# Side-chain swaps in a nanobody designed against a bacterial growth inhibitor

The target was a bacterial growth inhibitor with the sequence: MTKYKFGDIVLVIFPQTDGGLKKRPAMAVLDIGDDDIVLAPITTTPRKGKGDYKIKDWQMGGLLNESWLRLAKVTCIEKVDIEYSLGHISSFDKIKIVSIWKRLF

The starting nanobody, numbered sequentially along its chain, was: EVKLVESGGGLVQPGGSLRLSCAASGSTSSIQMTGWYRQTPGKQRDLVADISSDGYKRYGDSVKGRFTISRDNTKNTVYLQMNSLKPEDTAVYYCYGQDQDYNQYWGQGTQVTVSS

Computed backbone of the complex, before any changes:
């Protein structure tokens, strides 16, 4: 199984109720090397809540639009639901994201 | 539907050059990113290079300075100029497109072999 690093941006597959598939980007938060991964969702809907971050270098990370990371909305998924890696956050964004993450506690 | 056709692969000596082409047809107006991944047997596909609809370019770390991606919008074609080729560049190169909903489109692949 691939071991993802903090800040990897991946594309996650979600089944739809109509039988189709929805694909959404997310950032890897924690991977201890088993078959599951903790991800933070990424959205194109502007967000200003606690734990939300507007990604500065979204194009470097492989995202297609201005995007917001939702650090307070982390979820655990099976790695088989990751379709592939889009890229990785920039060093600038990582500094900001880690600062926000630490303040959540 | 989007169809991608690669060409330009082949056998080349180390230090040589190749130029890959990826011609896109079909519903291409929704495509937001086009480029190449490469894969060796038993390994994951790795980003080689891609270019966004607004011209932003990304390169994999191992190819920076050696490969150049470009686009000709009049032909719906993306090019990968590969210079200073090394044996570790040997792989199947897949043309890749992504639409605004992150749906992916893949070509059939073209073999690039760098061997003395």
């Amino acid at each position: 199984m691939t071991k993802y690093k903090f800040g990897d941006i991946v594309l996650v597959i979600f089944p739809q109720t109509d039988g189709g598939l929805k694909k959404r980007p997310a950032m890897a938060v924690l991977d201890i090397g088993d078959d599951d991964i903790v991800l933070a969702p990424i959205t194109t809907t502007p967000r200003k809540g606690k734990g939300d971050y507007k990604i500065k270098d979204w194009q470097m990370g492989g995202l297609l639009n201005e995007s917001w990371l939702r650090l307070a909305k982390v979820t655990c998924i099976e790695k088989v639901d990751i379709e592939y890696s889009l890229g990785h956050i920039s060093s600038f964004d990582k500094i900001k994201i880690v600062s926000i993450w630490k303040r959540l506690f | 539907e989007v169809k991608l056709v690669e060409s330009g692969g082949g056998l080349v000596q180390p230090g040589g050059s190749l130029r890959l082409s990826c011609a896109a047809s079909g519903s291409t107006s929704s495509i937001q990113m086009t480029g190449w991944y490469r894969q060796t047997p038993g390994k994951q596909r790795d980003l080689v290079a891609d270019i966004s609809s607004d011209g932003y370019k990304r390169y994999g770390d191992s190819v920076k300075g050696r490969f150049t991606i470009s686009r000709d919008n009049t032909k719906n074609t993306v090019y990968l100029q590969m210079n200073s080729l090394k044996p570790e560049d040997t792989a199947v190169y897949y043309c890749y497109g992504q639409d605004q909903d992150y749906n992916q489109y893949w070509g059939q692949g073209t073999q690039v072999t760098v061997s003395s």

All structures and binding changes described here were predicted by computation rather than measured.

## Step 1. Y102K

For Y102K, the prediction was far weaker binding. In the binder's CDR3, Tyr102 had rested against target Leu11, Pro25, Leu64 and Leu86 and hydrogen-bonded to the Leu64 backbone. With lysine, the nanobody could not be placed reliably. A flexible, charged chain was probably a poor replacement for an aromatic ring among these nonpolar residues.

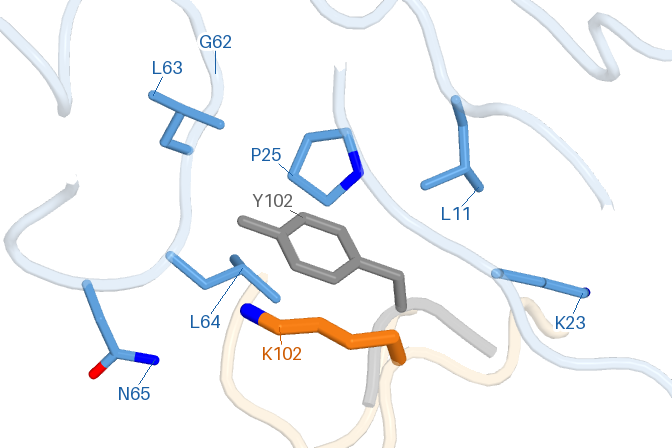
Y102K laid onto the earlier pose near target Leu11, Pro25 and Leu64, with the old side chain gray, the new one orange and target residues blue. Here and below, any dashes link polar atoms that lie close in one sampled model; only those that persist from model to model count as bonds in the text.

## Step 2. Y96I

If adopted, Y96I was expected to match the parent sequence, the best design so far, as a binder. Neither tyrosine nor isoleucine at this CDR3 position kept a steady contact with the target, which may explain why the ring was dispensable. The swap was not kept.

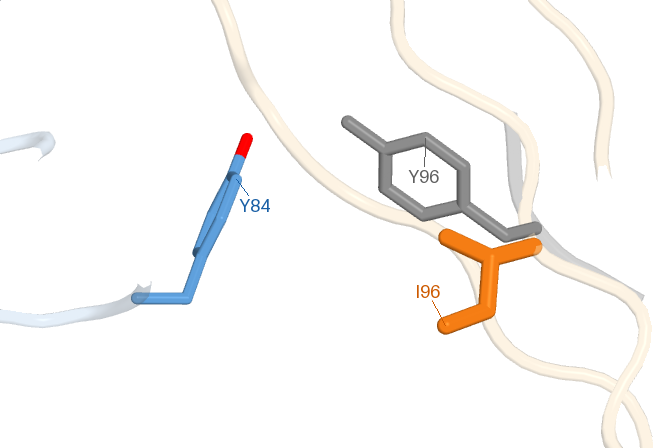
Y96I shown with target Tyr84.

## Step 3. D54E, Y102H and Q104Y

In predicted binding, the variant with D54E, Y102H and Q104Y was severely impaired. Binder Asp54 had hydrogen-bonded to target Gln59, and binder Gln104 had lain against target Tyr84, but no dependable arrangement now emerged. Histidine, smaller and more polar than tyrosine, may have suited the target's leucines poorly, although the three effects could not be separated.

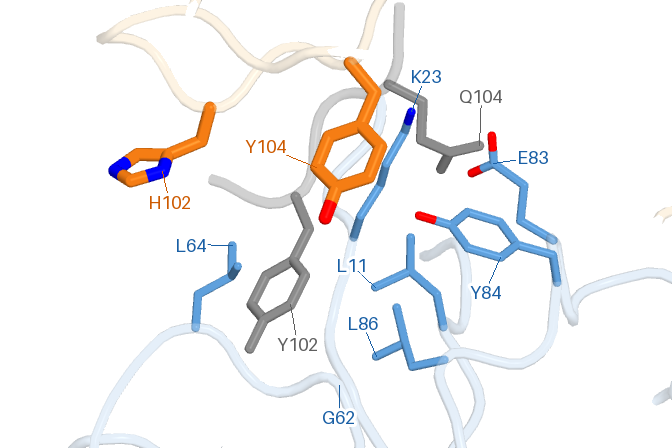
Y102H and Q104Y superimposed on the earlier pose, with target Leu11, Leu64, Tyr84 and Leu86.

## Step 4. D54L

Modelling D54L suggested poorer binding. In CDR2, Asp54 had hydrogen-bonded to Gln59 on a target helix, whereas leucine only grazed target Trp58 and Gln59. Binder Ser52 gained a hydrogen bond to Gln59, but this apparently did not make up for the missing carboxylate.

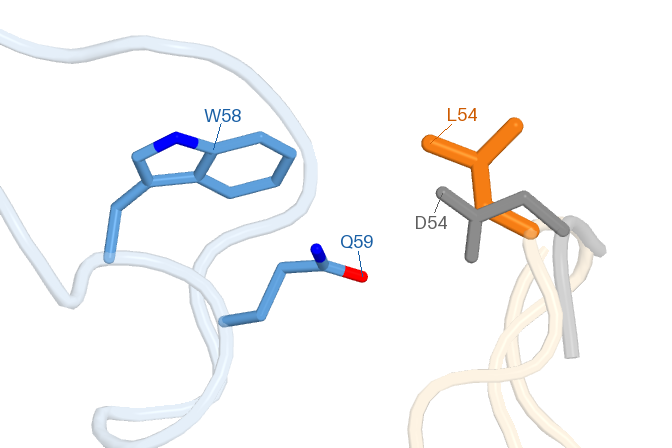
D54L beside target Trp58 and Gln59.

## Step 5. D54Y

According to the structural model, D54Y decreased binding. Despite its hydroxyl, tyrosine did not reproduce the hydrogen bond to target Gln59 and made only marginal contact. Together with the leucine result, this suggested that a short, well-placed acceptor was worth more here than added bulk.

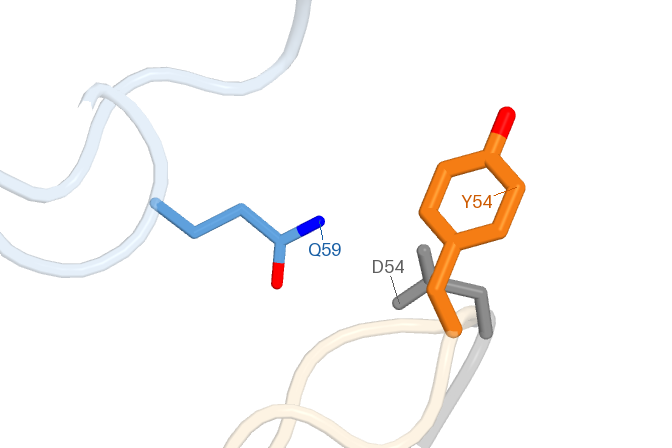
D54Y beside target Gln59.

## Step 6. R58N and Y96S

For R58N with Y96S, the computed verdict was much worse binding. Arg58 in CDR2 had leaned on target Met60 and hydrogen-bonded to the backbone of target Leu86; the variant had no trustworthy placement. Asparagine was plausibly too short to bridge those residues. Binder Tyr96 had no steady target contact, but an indirect effect of serine could not be excluded.

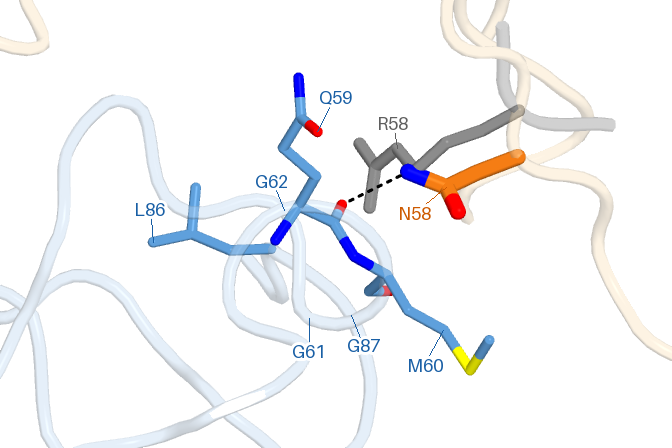
R58N near target Met60, Leu86 and Gly87.

## Step 7. R58H and Q98W

Had R58H and Q98W gone ahead, the parent sequence would have been by far the better predicted binder. The swaps replaced the side chains that hydrogen-bonded to the target's Leu86 backbone and Tyr84, respectively, and the complex became uncertain. Histidine's short reach, tryptophan's bulk in CDR3, or both could have been responsible.

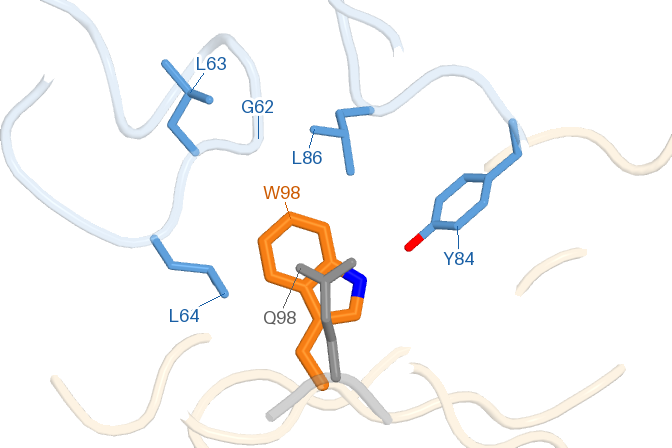
Q98W laid onto the earlier pose near target Leu64, Tyr84 and Leu86.

## Step 8. Q100N

In modelled binding, the Q100N variant was essentially unchanged. Both amides, in CDR3, merely brushed target Leu64. Elsewhere, binder Trp106 came to rest against target Tyr84 while binder Gln98 lost its hydrogen bond to that residue, changes that may have offset each other. Gln100 was retained.

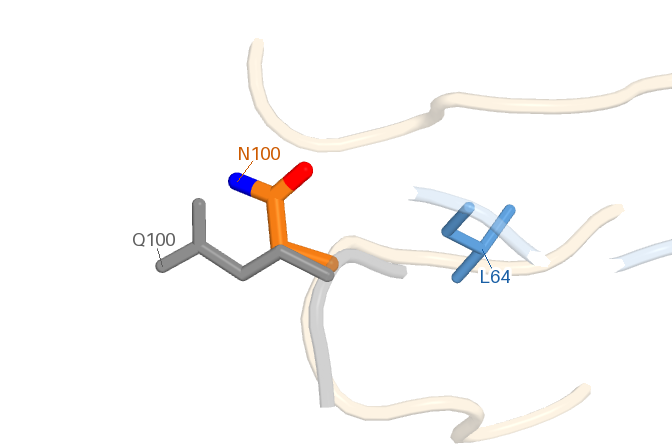
Q100N next to target Leu64.

## Step 9. Y102D

Computation suggested far poorer binding for Y102D. The nonpolar contacts of binder Tyr102 and its bond to the target's Leu64 backbone gave way to an unresolved interface. Since both a positive and a negative residue had fared badly, the likely costs were losing the ring and burying a charge of either sign.

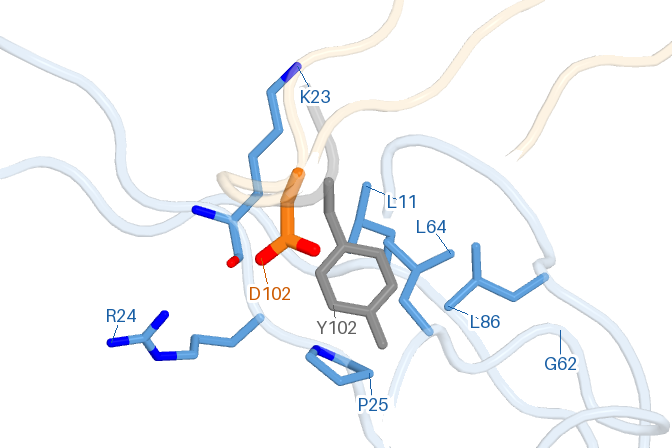
Y102D overlaid on the earlier pose among target Leu11, Pro25, Leu64 and Leu86.

## Step 10. Y56M

According to the model, Y56M sharply decreased binding. The ring of Tyr56 in CDR2 had covered Gln59 and Met60 on the target helix, and with methionine no credible binding mode was found. Hydrophobicity alone seemed insufficient, perhaps because a flexible chain lacks the broad, rigid face of a ring.

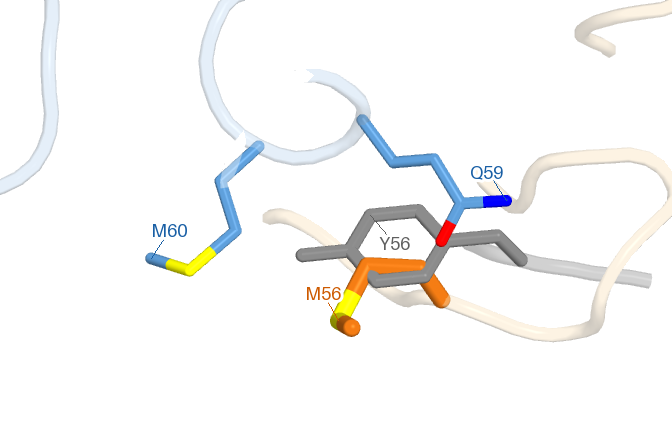
Y56M with target Gln59 and Met60.

## Step 11. R58K

For R58K, the prediction was weaker binding. The nanobody adopted a different pose, in which Lys58 lay against target Tyr84 instead of engaging Met60 and the Leu86 backbone. Because the positive charge was preserved, arginine's value probably lay in the reach and hydrogen-bonding geometry of its guanidinium group.

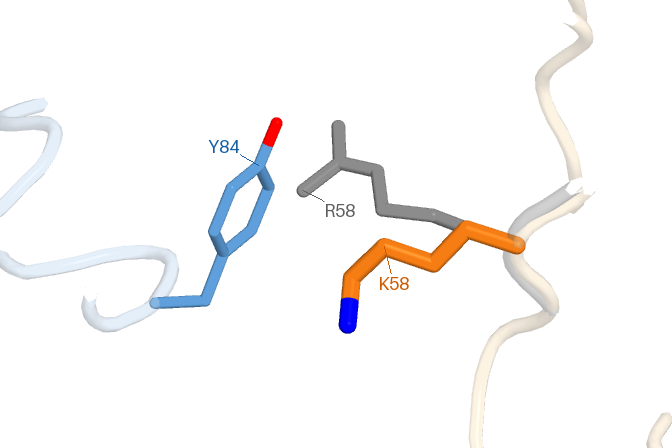
R58K near target Tyr84, with the old binder laid onto the new pose.

## Step 12. D99M and Q104R

With D99M and Q104R in place, the variant was expected to outperform the parent sequence as a binder. In CDR3, Arg104 preserved glutamine's contact with Tyr84 on a target strand and added a hydrogen bond to it. Binder Met99, like the aspartate before it, only skimmed target Leu64. The new bond was a plausible explanation, but neither swap was tested alone. Both were carried forward.

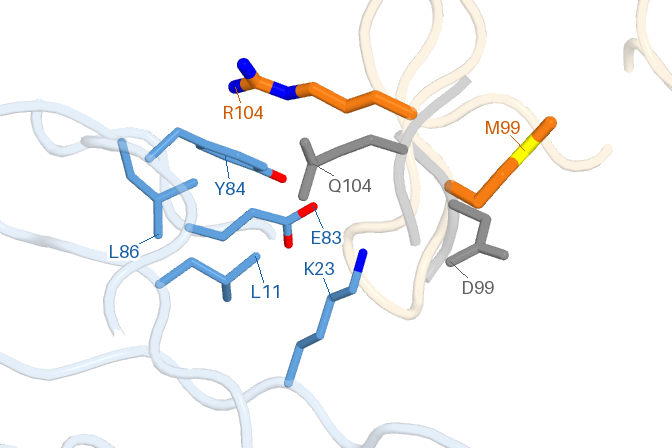
Q104R and D99M with target Lys23, Glu83, Tyr84 and Leu86.

## Step 13. Q32K, Y56F and D101S

Predicted binding was improved in the variant carrying Q32K, Y56F and D101S. The contacts did not explain why: Lys32 in CDR1 still met target Leu64, Phe56 in CDR2 still covered target Gln59 and Met60, and Ser101 in CDR3 remained at the fringe of target Lys23. All three swaps entered the parent sequence.

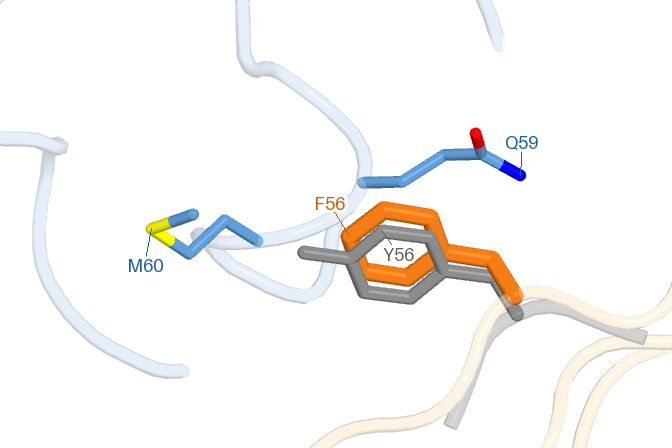
Y56F with target Gln59 and Met60.

## Step 14. F56Y

Modelling the reversion F56Y suggested unchanged binding. Either ring lay against target Gln59 and Met60, so the hydroxyl appeared unnecessary. By inference, the preceding gain owed more to Q32K, D101S or both. Phe56 stayed in the parent sequence.

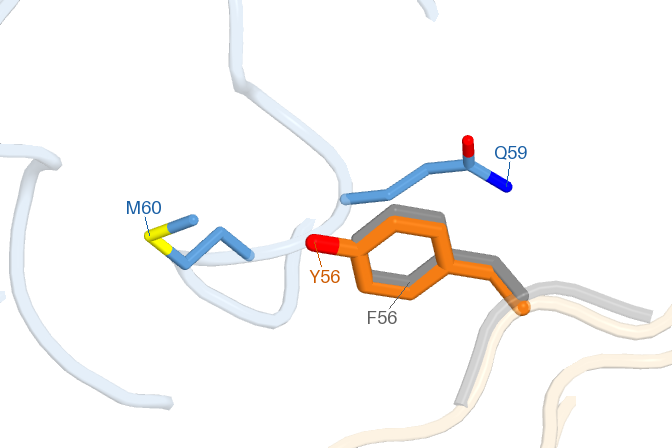
F56Y with target Gln59 and Met60.

## Step 15. Y102D and N103L

According to the structural model, Y102D with N103L greatly decreased binding. In the parent sequence, Tyr102 contacted target Leu11, Leu64 and Leu86, bonded to the Leu64 backbone, and used its own backbone to bond to target Tyr84. Its neighbour Asn103 hydrogen-bonded to target Lys23, which a leucine side chain cannot do. The variant could not be positioned with any certainty, but Y102D alone had already had that effect, so the cost of N103L remained unknown.

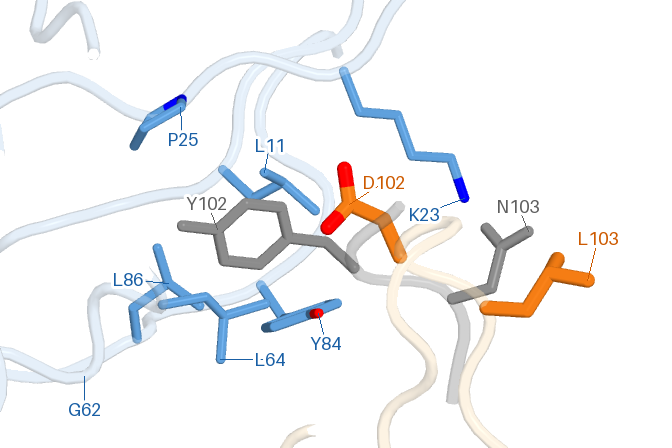
Y102D and N103L laid onto the earlier pose near target Leu11, Lys23, Leu64 and Tyr84.

## Step 16. F56P, Q100T and N103S

For F56P, Q100T and N103S, the computed verdict was far worse binding, with no well-defined complex. Proline removed the ring facing target Gln59 and Met60 and may have distorted CDR2, while serine may have been too short to reach target Lys23. Binder Gln100 had made only glancing contact with target Leu64 and Asn65. No single swap could be assigned the loss.

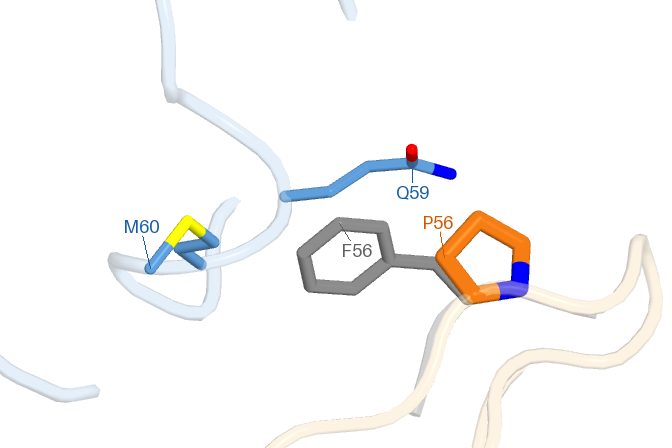
F56P with target Gln59 and Met60.

## Step 17. S52V, Y102F and R104P

Had S52V, Y102F and R104P been adopted, predicted binding would have fallen far below that of the parent sequence. No reliable pose remained. Phenylalanine lacked the hydroxyl that bonded to the target's Leu64 backbone, and proline both removed the arginine engaging target Tyr84 and constrained CDR3. Either could have mattered, as could the change at binder Ser52, which had lightly touched target Gln59.

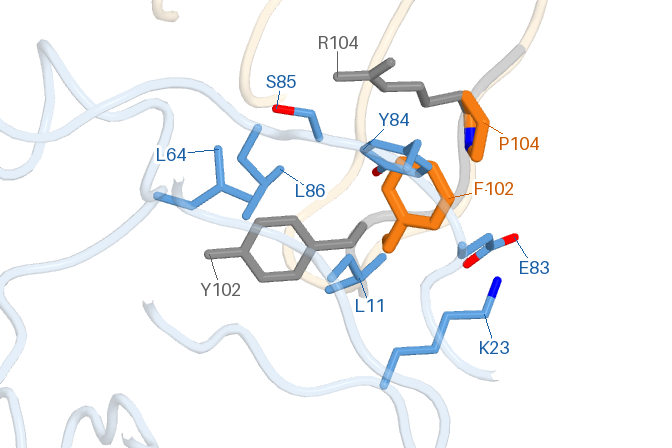
Y102F and R104P superimposed on the earlier pose, with target Leu11, Leu64, Tyr84 and Leu86.

## Step 18. S52K, R58A and Y102F

In expected binding, the variant with S52K, R58A and Y102F was heavily impaired, and its placement was uncertain. Alanine could not supply arginine's hydrogen bonds to the backbones of target Met60 and Leu86, and lysine added bulk and charge near target Gln59. The hydroxyl of binder Tyr102 was again absent, but these accompanying swaps left its importance unproven.

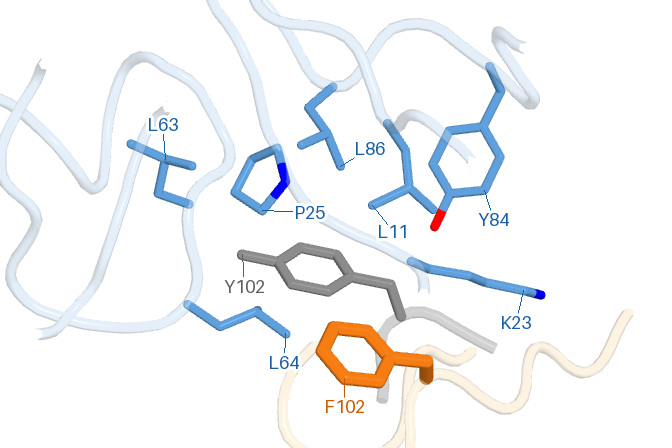
Y102F overlaid on the earlier pose among target Leu11, Leu63, Leu64 and Leu86.

## Step 19. M33R

Modelling M33R suggested better binding. In the parent sequence, Met33 of CDR1 made only faint contact with Gly62 and Leu64 in a target loop. Arginine settled against Gly62 and hydrogen-bonded to its backbone. Glycine has no side chain to shield its carbonyl, which probably suited a long hydrogen-bond donor. The swap was kept.

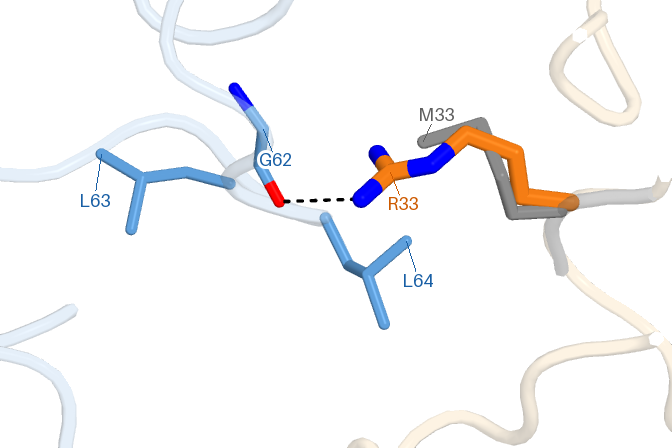
M33R beside target Gly62, Leu63 and Leu64.

## The final design and what the target favored

The best design came from step 19 and was predicted to bind far better than the starting nanobody, with a confidently modelled interface. It carried Q32K, M33R, Y56F, D99M, D101S and Q104R.

Its sequence was: EVKLVESGGGLVQPGGSLRLSCAASGSTSSIKRTGWYRQTPGKQRDLVADISSDGFKRYGDSVKGRFTISRDNTKNTVYLQMNSLKPEDTAVYYCYGQMQSYNRYWGQGTQVTVSS

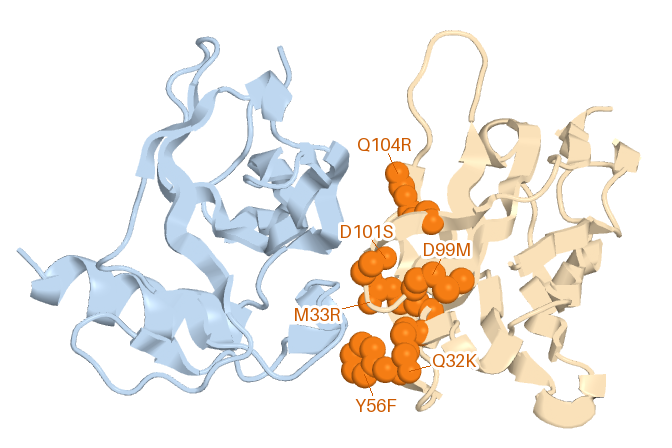
The final complex, with the target pale blue, the binder pale orange and the side chains that differ from the start as orange spheres.

The predictions favored an interface built on binder positions 102, 56 and 58. At 102 they favored tyrosine, which combined a ring among the target's leucines with a hydrogen bond to the Leu64 backbone. At 56 they favored an aromatic ring, either phenylalanine or tyrosine, over target Gln59 and Met60. At 58 they favored arginine, linking target Met60 to the Leu86 backbone.

Around this core, the model preferred well-placed polar groups: aspartate at 54 for target Gln59, and arginine at 33 for the backbone of target Gly62. Binder Arg104 against target Tyr84 and binder Lys32 against target Leu64 belonged to favorable combinations, although neither was isolated and the Arg104 hydrogen bond was absent from the final complex. Binder Gln98, Gln100 and Asn103 hydrogen-bonded to target Tyr84, Asn65 and Lys23, respectively, but the individual value of those bonds was not established.

The predictions argued against a charge at 102, loss of the ring at 56, shorter replacements for arginine at 58, even lysine, and bulky, largely nonpolar residues at 54. Every predicted gain came with Asp54, Arg58, Tyr102 and an aromatic residue at 56 left in place on the binder.